Fitting an antibody Fv to the helical face of YaaL

This site on YaaL, an uncharacterized Bacillus subtilis protein, poses a mixed chemical problem. Its helices expose aromatic and aliphatic side chains among lysines, arginines and glutamates, so a binder has to cover nonpolar surface while leaving nearby charges either paired or in water. All structures and binding outcomes here are computational estimates, and none has been measured.

Target sequence: MGFLRKKTLRREFDEKLTEQLFKQKEEWNRQKKLVEKSLEPSAEVLYELKVAEAKYFFYLREAKQRNLKISRWK

Starting Fv: VH: EVQLVESGAEVKKPGSSVKVSCKASGGFLSFFQSSWVRQAPGQGLEWMGRIIPLQGTARYAQKFQGRVTITADESTSTAYMELSSLRSEDTAVYYCARDSPEDFYFYFNYWGQGTTVTVSS VL: QSALTQPASVSGSLGQSVTISCTGTSSDVGRYDYVSWYQQHPGKAPNLMIYDTNRASGVSNRFSGSKSGNTASLTISGLQAEDEADYYCSSDPNIDYTVFGGGTKLTVL

The predicted pose of the binder on its target:
């Protein structure tokens, strides 16, 4: 029971990490588009982009460290 | 479309330093995750390091740790690579390249024209 | 530092296909889904051809990327004279550093 429980928890963590990675990539790209549309982006807009980027790189680093195989599909 | 324009060729003596610039046009420097890649005559490509300007962080290949400094100036859309304690083996073409991860990894979709640095006595 | 191994040279005749391999160690190959390919003509900057298994914008469908086990492959079909160049693979085992292969000189006969 402990062995099966550990395997299930690991799978659930990896699935959640994968979901967060995709979510943060989308948010990072959304924030980049907002800045691209700005003639002179405010400090607040640039700060939000900085936060989105930091979150995305955090999850990306975690995914690479866990050797997640992220399929490039829809 | 982004264009990367590097500073001109340099001739340096051993023991000195060189600072190569890379100005981006057609984009906001804060979007760039910029790398520096060098190529000695007749040799392959060698990654030196990258800067993530918005985070204010740079990462360096172990070979160059302690000799290379990569910085960025958002106001001029320019990244810089400075290599110190030059040796003849540092004679190479130095490229800046944009890291643009569309799919969870870094790859270089835009390249500067290259800056020739010659180190000779 | 991890290495990506490429053959030093490959050759093929006009109209034929060639495949250039890129093989890493276990640690590099375990993250192999992140391999990219670059073409470099003499005196010119490299150009991105393939990222993972996708063609970069403007790259001919004669170029394709594939992967199996510890090896990535760049395949060029319908060889043309302008395909004669140096080809490099690259991997990013983590976001802290990037690794290039040693390069492959393609000769078109």
């Amino acid at each position: 029971m402990g062995f099966l429980r550990k395997k299930t928890l690991r799978r659930e963590f990896d699935e959640k990490l994968t979901e967060q990675l995709f979510k943060q990539k989308e948010e990072w790209n959304r924030q980049k588009k907002l800045v691209e549309k700005s003639l002179e982006p405010s400090a607040e807009v640039l700060y939000e982009l900085k936060v989105a980027e930091a979150k995305y790189f955090f999850y990306l680093r975690e995914a690479k460290q866990r050797n997640l195989k992220i399929s490039r599909w829809k | 479309e982004v264009q990367l324009v590097e500073s001109g060729a340099e001739v340096k003596k051993p023991g000195s330093s060189v600072k190569v610039s890379c100005k981006a046009s057609g984009g906001f420097l804060s979007f760039f995750q910029s790398s520096w890649v060098r190529q000695a005559p007749g040799q392959g490509l060698e990654w030196m390091g990258r800067i993530i300007p918005l985070q204010g962080t740079a990462r360096y290949a172990q070979k160059f740790q302690g000799r290379v400094t990569i910085t960025a100036d958002e106001s001029t859309s320019t990244a810089y690579m400075e290599l110190s304690s030059l040796r003849s083996e540092d004679t190479a073409v130095y490229y800046c390249a944009r890291d643009s991860p569309e799919d969870f990894y870094f790859y270089f979709n835009y390249w500067g024209q290259g800056t020739t640095v010659t180190v000779s006595s | 530092q991890s290495a990506l191994t490429q053959p030093a040279s490959v050759s093929g005749s006009l109209g034929q296909s060639v495949t250039i391999s890129c093989t890493g160690t276990s640690s590099d190959v375990g993250r192999y889904d992140y391999v990219s390919w670059y073409q470099q003509h003499p005196g010119k900057a490299p150009n991105l051809m393939i990222y993972d298994t996708n063609r970069a914008s403007g790259v001919s469908n004669r170029f394709s990327g594939s992967k199996s086990g510890n090896t990535a492959s760049l395949t060029i079909s319908g060889l043309q004279a302008e395909d004669e160049a140096d080809y490099y693979c690259s991997s990013d085992p983590n976001i802290d550093y990037t690794v290039f292969g040693g390069g492959t000189k393609l000769t078109v006969l």

Numbering is sequential along each chain. Binder residues carry HC or LC for the heavy or light chain, and residues without a chain label belong to the target. At the start, HC Phe104 in CDR-H3 lies against Leu21, Phe22, Lys25, Tyr56, Leu60 and Ile70, several binder side chains surround Phe57, and LC Asp96 pairs with Arg61. Each candidate is built from and compared with the reference, the best design so far.

If HC Pro101Val/Tyr105Pro/Asn109Ala were made, binding would probably be compromised. The pose shifts, HC Val101 meets Lys32 instead of Trp28, and HC Pro105 settles against Trp28, Tyr56 and Phe57. HC Glu102 loses its backbone hydrogen bond to Lys25 and pairs with Lys33, but also approaches the like-charged Glu36. Moving a proline may reshape CDR-H3 unfavorably.

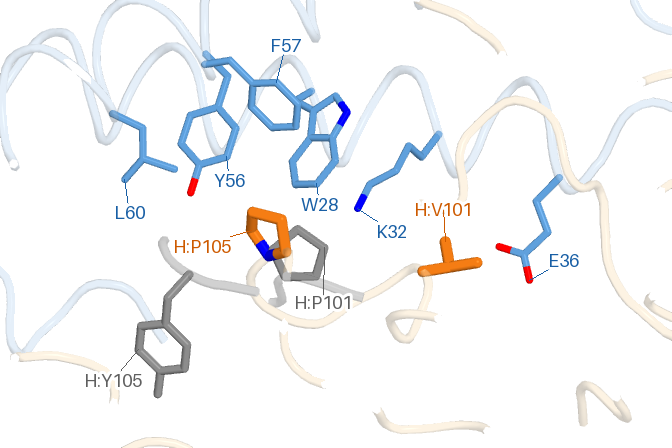
HC Tyr105Pro/Pro101Val near Trp28, Lys32, Tyr56 and Phe57, with the old binder overlaid on the new pose, old side chains gray, new ones orange and target residues blue. The close-ups each come from a single predicted structure, whose polar contacts are dashed; some don't hold up in repeat predictions, and the text doesn't count them.

What happens to predicted binding with HC Phe104Ile and LC Tyr34Thr/Asn54Gln is that it drops sharply. No reliable pose emerges, so new contacts cannot be read. Both LC residues only grazed the target, which makes loss of the extensively packed HC Phe104 ring a plausible but unisolated cause.

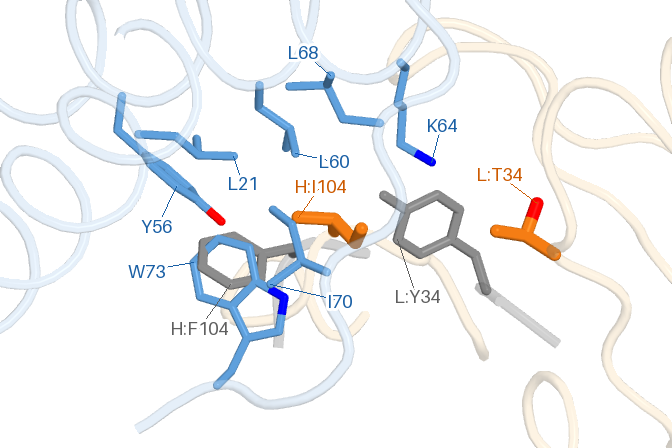
HC Phe104Ile and LC Tyr34Thr, shown with Leu21, Tyr56, Leu60 and Ile70.

So, HC Phe28Lys with LC Asp33Asn versus the reference: they are predicted to bind about the same. HC Lys28 exchanges packing on Val35 for a hydrogen bond to its backbone, and LC Asn33 bonds to Lys64. The polar gains may simply offset lost packing. The starting design remains the reference.

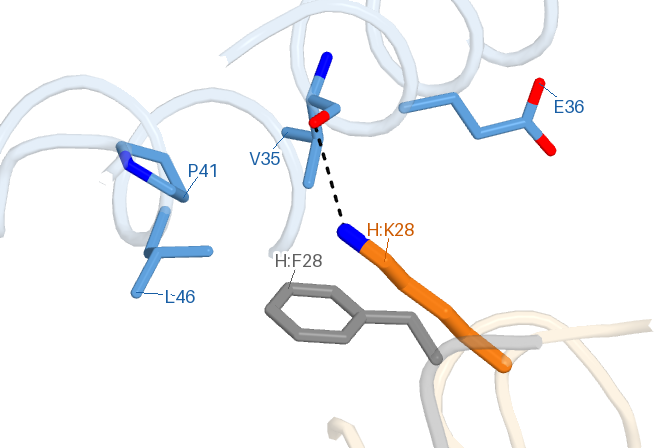
HC Phe28Lys beside Val35, Glu36, Pro41 and Leu46.

Predicted affinity following HC Phe28Lys/Tyr105Asn increases. HC Lys28 bonds to the backbone of Val35 and Ser38, at a helix end where exposed carbonyls suit an amine. HC Asn105 bonds to Lys64, which the tyrosine only brushed, and the CDR-H3 backbone gains bonds to Tyr56 and Lys64, suggesting a better seated loop. Both mutations enter the reference.

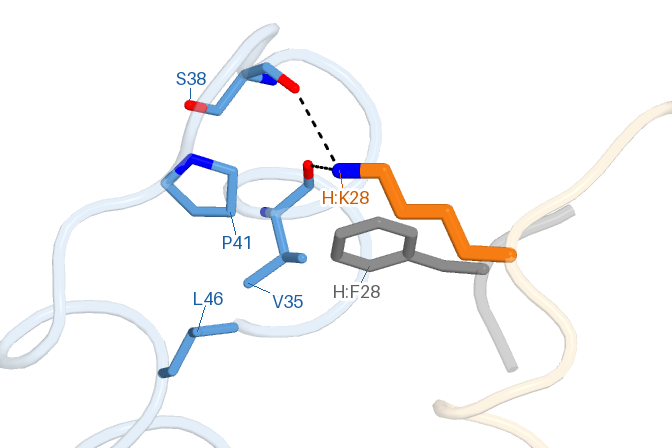
HC Phe28Lys beside Val35, Ser38, Pro41 and Leu46.

With HC Phe31Leu/Pro101Glu and LC Tyr32Phe/Asp33Asn in place, modelled binding rises. In a shifted pose, HC Glu101 stays against Trp28 and Tyr56 while adding a salt bridge to Lys25 and a side-chain hydrogen bond to Tyr56. LC Phe32 covers Leu21, Leu60, Ala63, Lys64, Leu68 and Ile70, a largely nonpolar patch, whereas the tyrosine had no stable contact. LC Asn33 trades a Lys69 salt bridge for a bond to Lys64, and HC Leu31 lets go of Val35 and Leu49. All four carry forward and share the credit.

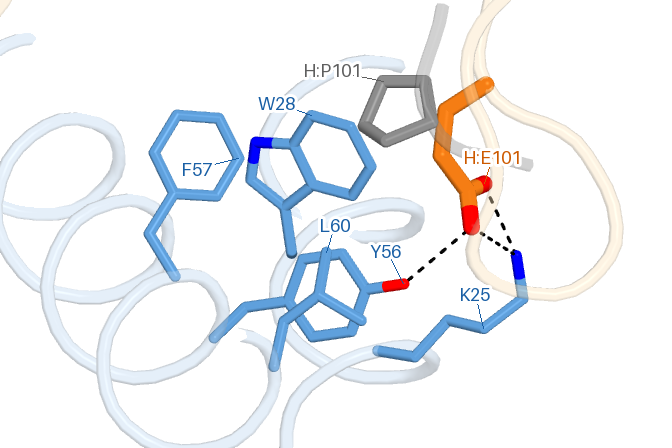
HC Pro101Glu among Lys25, Trp28, Tyr56 and Phe57.

If HC Lys28Arg/Leu29Phe and LC Arg31Gly/Phe32Tyr were made, binding would probably be little changed. HC Arg28 preserves the backbone bonds, now to Ser38 and Leu39, and LC Tyr32 keeps much of the ring's packing. HC Phe29 abandons Lys32, Val35, Glu36 and Leu49, but HC Leu31 takes over most of that surface, apparently compensating. The reference stands.

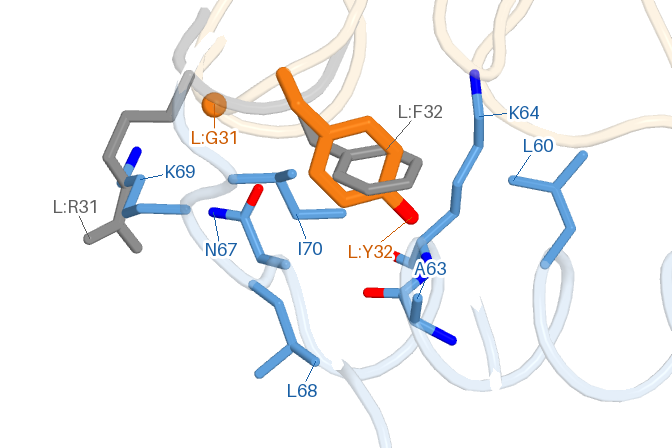
LC Phe32Tyr/Arg31Gly near Ala63, Lys64, Leu68, Lys69 and Ile70.

What happens with HC Leu29Asn/Gln33Leu is that computed binding goes down. HC Asn29 also leaves the Val35 patch, while HC Leu33 gains packing on Phe57 and HC Lys28 loses its packing on Leu39 and Pro41. HC Leu31 steps in again, so the contacts do not clearly explain the decline.

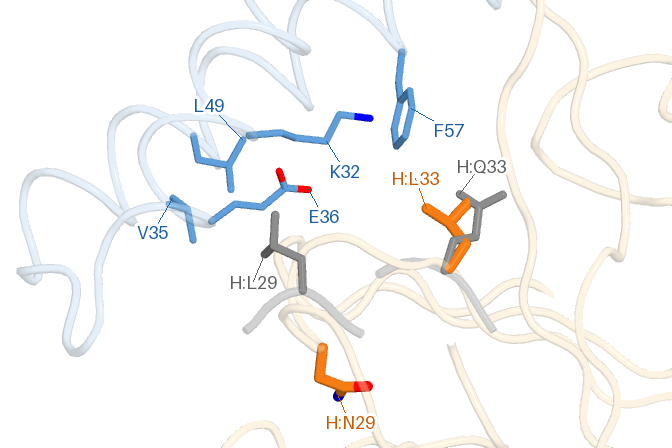
HC Leu29Asn/Gln33Leu with Lys32, Val35, Glu36, Leu49 and Phe57.

So, HC Leu29Phe with LC Asn94Ser versus the reference: expected binding is about equal. HC Phe29 again disengages as HC Leu31 reaches Lys32, and HC Lys28 adds bonds to the backbone of Val35 and Glu36. LC position 94 only skims Lys64 either way. CDR-H1 seems to have alternative seatings, and neither mutation is kept here.

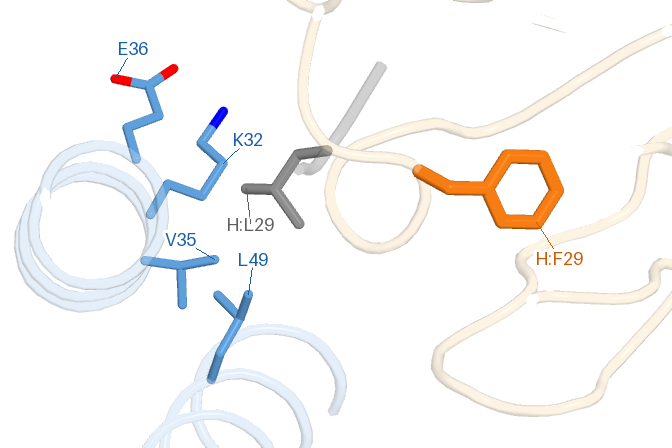
HC Leu29Phe with Lys32, Val35, Glu36 and Leu49.

Computed affinity following HC Lys28Tyr/Glu101Gln/Phe104Glu decreases greatly. The pose moves, and HC Gln101 loses Lys25, Trp28 and Tyr56. HC Glu104 pairs with Lys25 but packs only against Phe22, while HC Tyr28 loses the Ser38 bond. A carboxylate probably suits the nonpolar patch poorly, though its cost cannot be separated from the other losses.

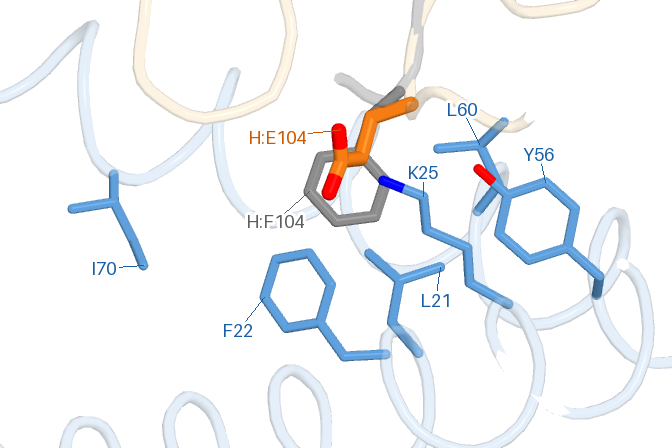
HC Phe104Glu with Leu21, Phe22, Lys25, Tyr56, Leu60 and Ile70.

With HC Ser30Ile and LC Arg31Gly/Asn94Ser in place, predicted binding rises slightly. LC Gly31 gives up the arginine's packing on Lys69, and none of the new residues does more than graze the target. HC Leu31 replaces HC Leu29 against Lys32 and Val35. The contacts offer no clear cause, so the benefit may be indirect. This candidate becomes the reference.

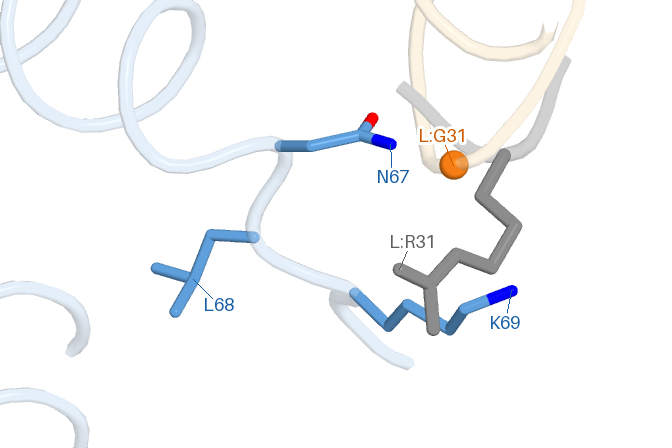
LC Arg31Gly beside Asn67, Leu68 and Lys69.

If HC Leu54Ser/Glu101His and LC Ser27Thr/Phe32Leu were made, binding would probably weaken. HC Ser54 bonds to Glu53 but surrenders packing along Leu49, Lys50 and Glu53. HC His101 still touches Trp28 and Tyr56, without the glutamate's salt bridge or hydrogen bond. LC Leu32 retains only Ala63 and Ile70. Reduced nonpolar coverage and lost polar pairing could both contribute.

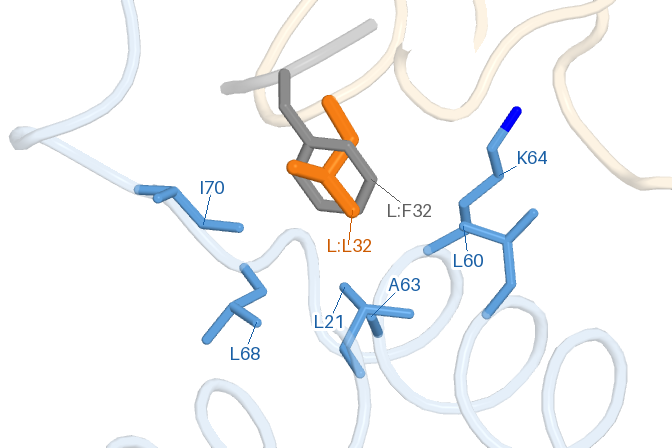
LC Phe32Leu with Leu60, Ala63, Lys64, Leu68 and Ile70.

What happens to modelled binding with HC Gln55Trp/Phe104Leu and LC Tyr34Glu/Pro93Asp is that it declines. The pose shifts, taking HC Leu104 away from the Leu21 patch to Trp28, Glu53 and Phe57. HC Trp55 loses the glutamine's hydrogen bonds to Lys50 and Glu53. New salt bridges from LC Glu34 to Arg72 and LC Asp93 to Lys64 apparently cannot compensate.

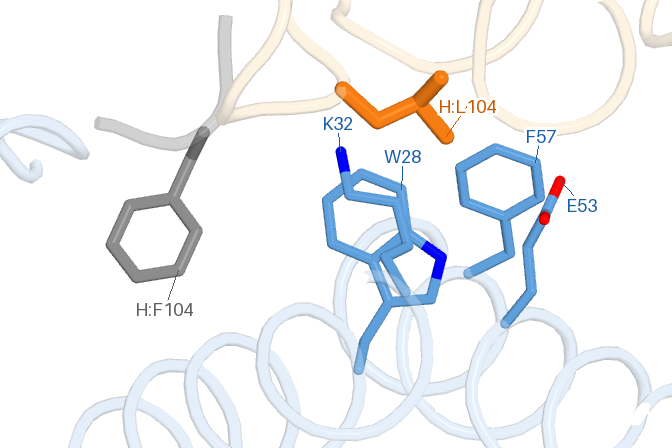
HC Phe104Leu near Trp28, Lys32, Glu53 and Phe57, with the old binder overlaid on the new pose.

So, HC Phe104Tyr with LC Phe32Tyr/Asn33Tyr/Pro93Gln versus the reference: predicted binding is about the same. HC Tyr104 keeps the phenylalanine's contacts and adds Ile70 and Trp73, consistent with a preference for an aromatic ring. LC Tyr32 moves to Lys69 and Ser71, and LC Tyr33 engages Lys64 as LC Asp92 releases it. The reference is retained.

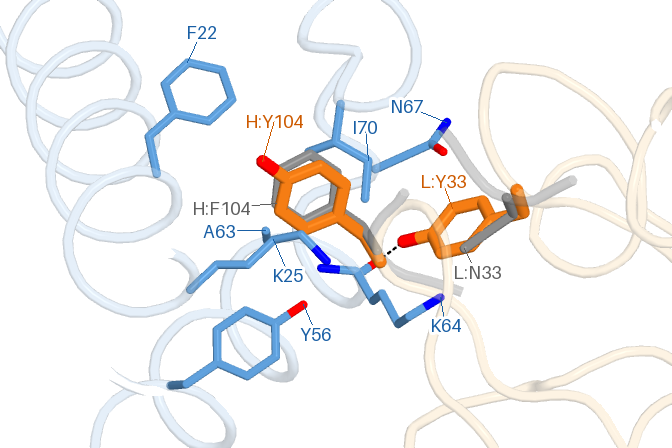
HC Phe104Tyr and LC Asn33Tyr with Phe22, Lys25, Tyr56, Lys64 and Asn67.

Expected affinity following HC Lys28Thr/Glu101Val decreases. HC Thr28 loses the backbone bonds to Val35, Glu36 and Ser38, perhaps for lack of reach. HC Val101 keeps Trp28 but loses Lys25 and Tyr56. HC Asp103 picks up both of those partners, seemingly without making good the combined loss.

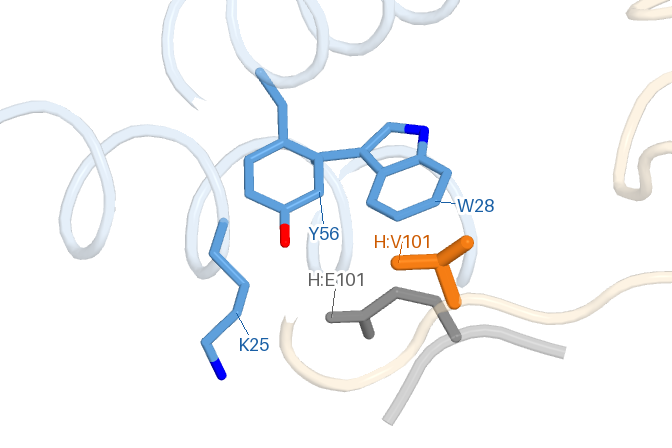
HC Glu101Val beside Lys25, Trp28 and Tyr56.

With HC Lys28Arg/Ile52Asn/Asn109Ala and LC Phe32Tyr in place, computed binding stays level. HC Arg28 still bonds to the helix end, and HC Asn52 exchanges Phe57 packing for a hydrogen bond to Glu53. LC Tyr32 loses Leu60 but holds the rest of its patch and adds bonds to Lys64 and Asn67. These look like even trades, and none is kept.

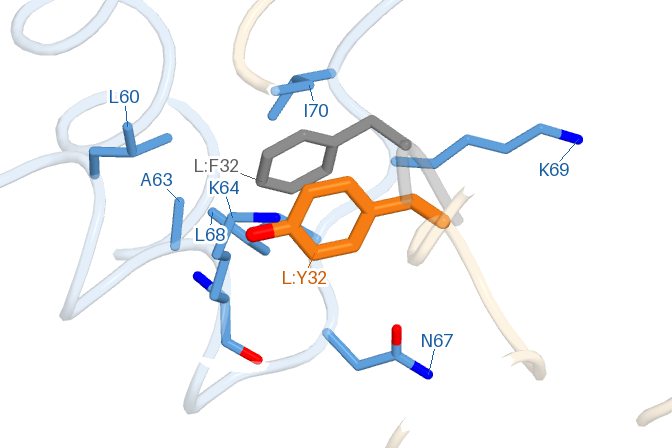
LC Phe32Tyr with Leu60, Ala63, Lys64, Asn67, Leu68 and Ile70.

If HC Asn105Gln and LC Ser26His/Gly30Thr/Phe32Glu were made, binding would probably be much the same. LC Glu32 leaves the nonpolar patch for a salt bridge with Lys69. HC Gln105 loses the hydrogen bond to Lys64, while LC Thr30 supplies one. The LC Phe32 ring thus appears replaceable when other contacts form. The reference does not change.

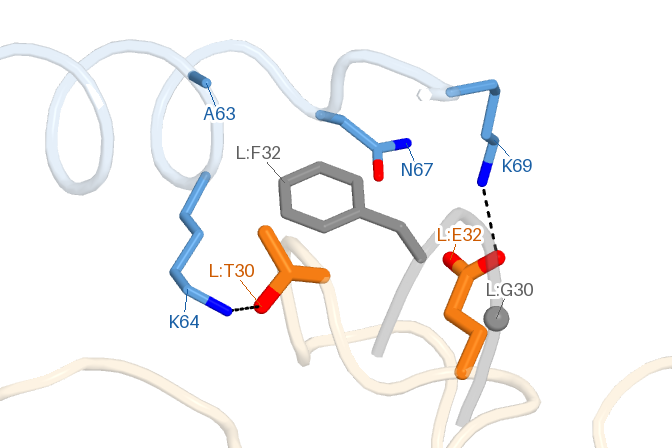
LC Phe32Glu/Gly30Thr near Ala63, Lys64, Asn67 and Lys69, with the old binder overlaid on the new pose.

So, HC Lys28Met/Ile52Val versus the reference: they are modelled to bind about equally. HC Met28 replaces backbone hydrogen bonds with packing on Val35 and Pro41, suggesting that a charge is not essential there. HC Val52 rests on Phe57 as the isoleucine does. Neither mutation is adopted.

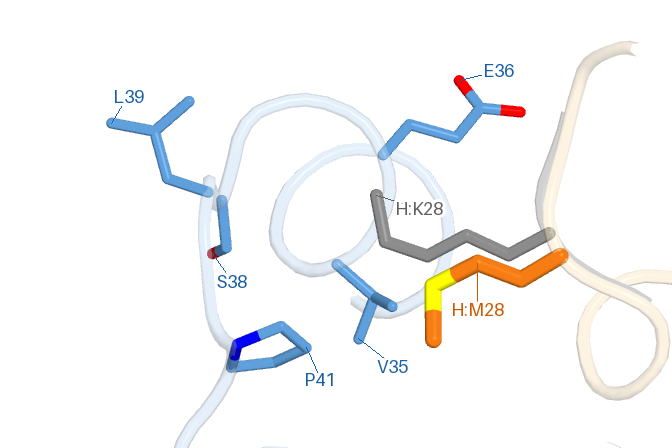
HC Lys28Met beside Val35, Glu36, Ser38, Leu39 and Pro41.

The best design carries HC Phe28Lys/Ser30Ile/Phe31Leu/Pro101Glu/Tyr105Asn and LC Arg31Gly/Tyr32Phe/Asp33Asn/Asn94Ser. It is predicted to bind far better than the start, with moderate confidence in the modelled interface.

Final Fv: VH: EVQLVESGAEVKKPGSSVKVSCKASGGKLILFQSSWVRQAPGQGLEWMGRIIPLQGTARYAQKFQGRVTITADESTSTAYMELSSLRSEDTAVYYCARDSEEDFNFYFNYWGQGTTVTVSS VL: QSALTQPASVSGSLGQSVTISCTGTSSDVGGFNYVSWYQQHPGKAPNLMIYDTNRASGVSNRFSGSKSGNTASLTISGLQAEDEADYYCSSDPSIDYTVFGGGTKLTVL

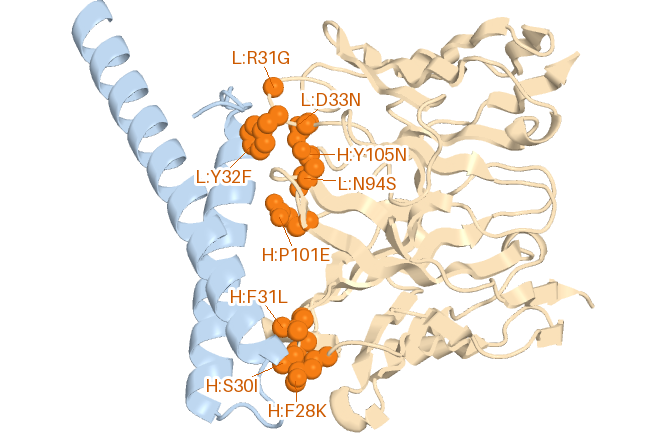
The whole final complex, with the target pale blue, the binder pale orange and side chains that differ from the start as orange spheres.

Because every candidate combines mutations, preferences at single positions remain inferences. The predictions favor an interface centered on CDR-H3, with phenylalanine or tyrosine at HC 104 against Leu21, Phe22, Tyr56 and Leu60, and glutamate at HC 101 linking Lys25 and Tyr56. Around this core they favor nonpolar cover for Phe57 from HC Phe106 and LC Ile95, hydrogen-bond partners for Lys64 such as HC Asn105 and LC Asn33, and aspartates facing Arg61, Lys64 and Arg72.

The edges allow more choice. Long, flexible lysine, arginine or methionine serves at HC 28, and LC 32 accepts an aromatic ring or, with neighboring changes, a glutamate facing Lys69. The predictions disfavor candidates that put an aliphatic or acidic residue at HC 104, remove HC Glu101, or give up the CDR-H2 contacts of HC Leu54 and HC Gln55, even when new salt bridges form elsewhere.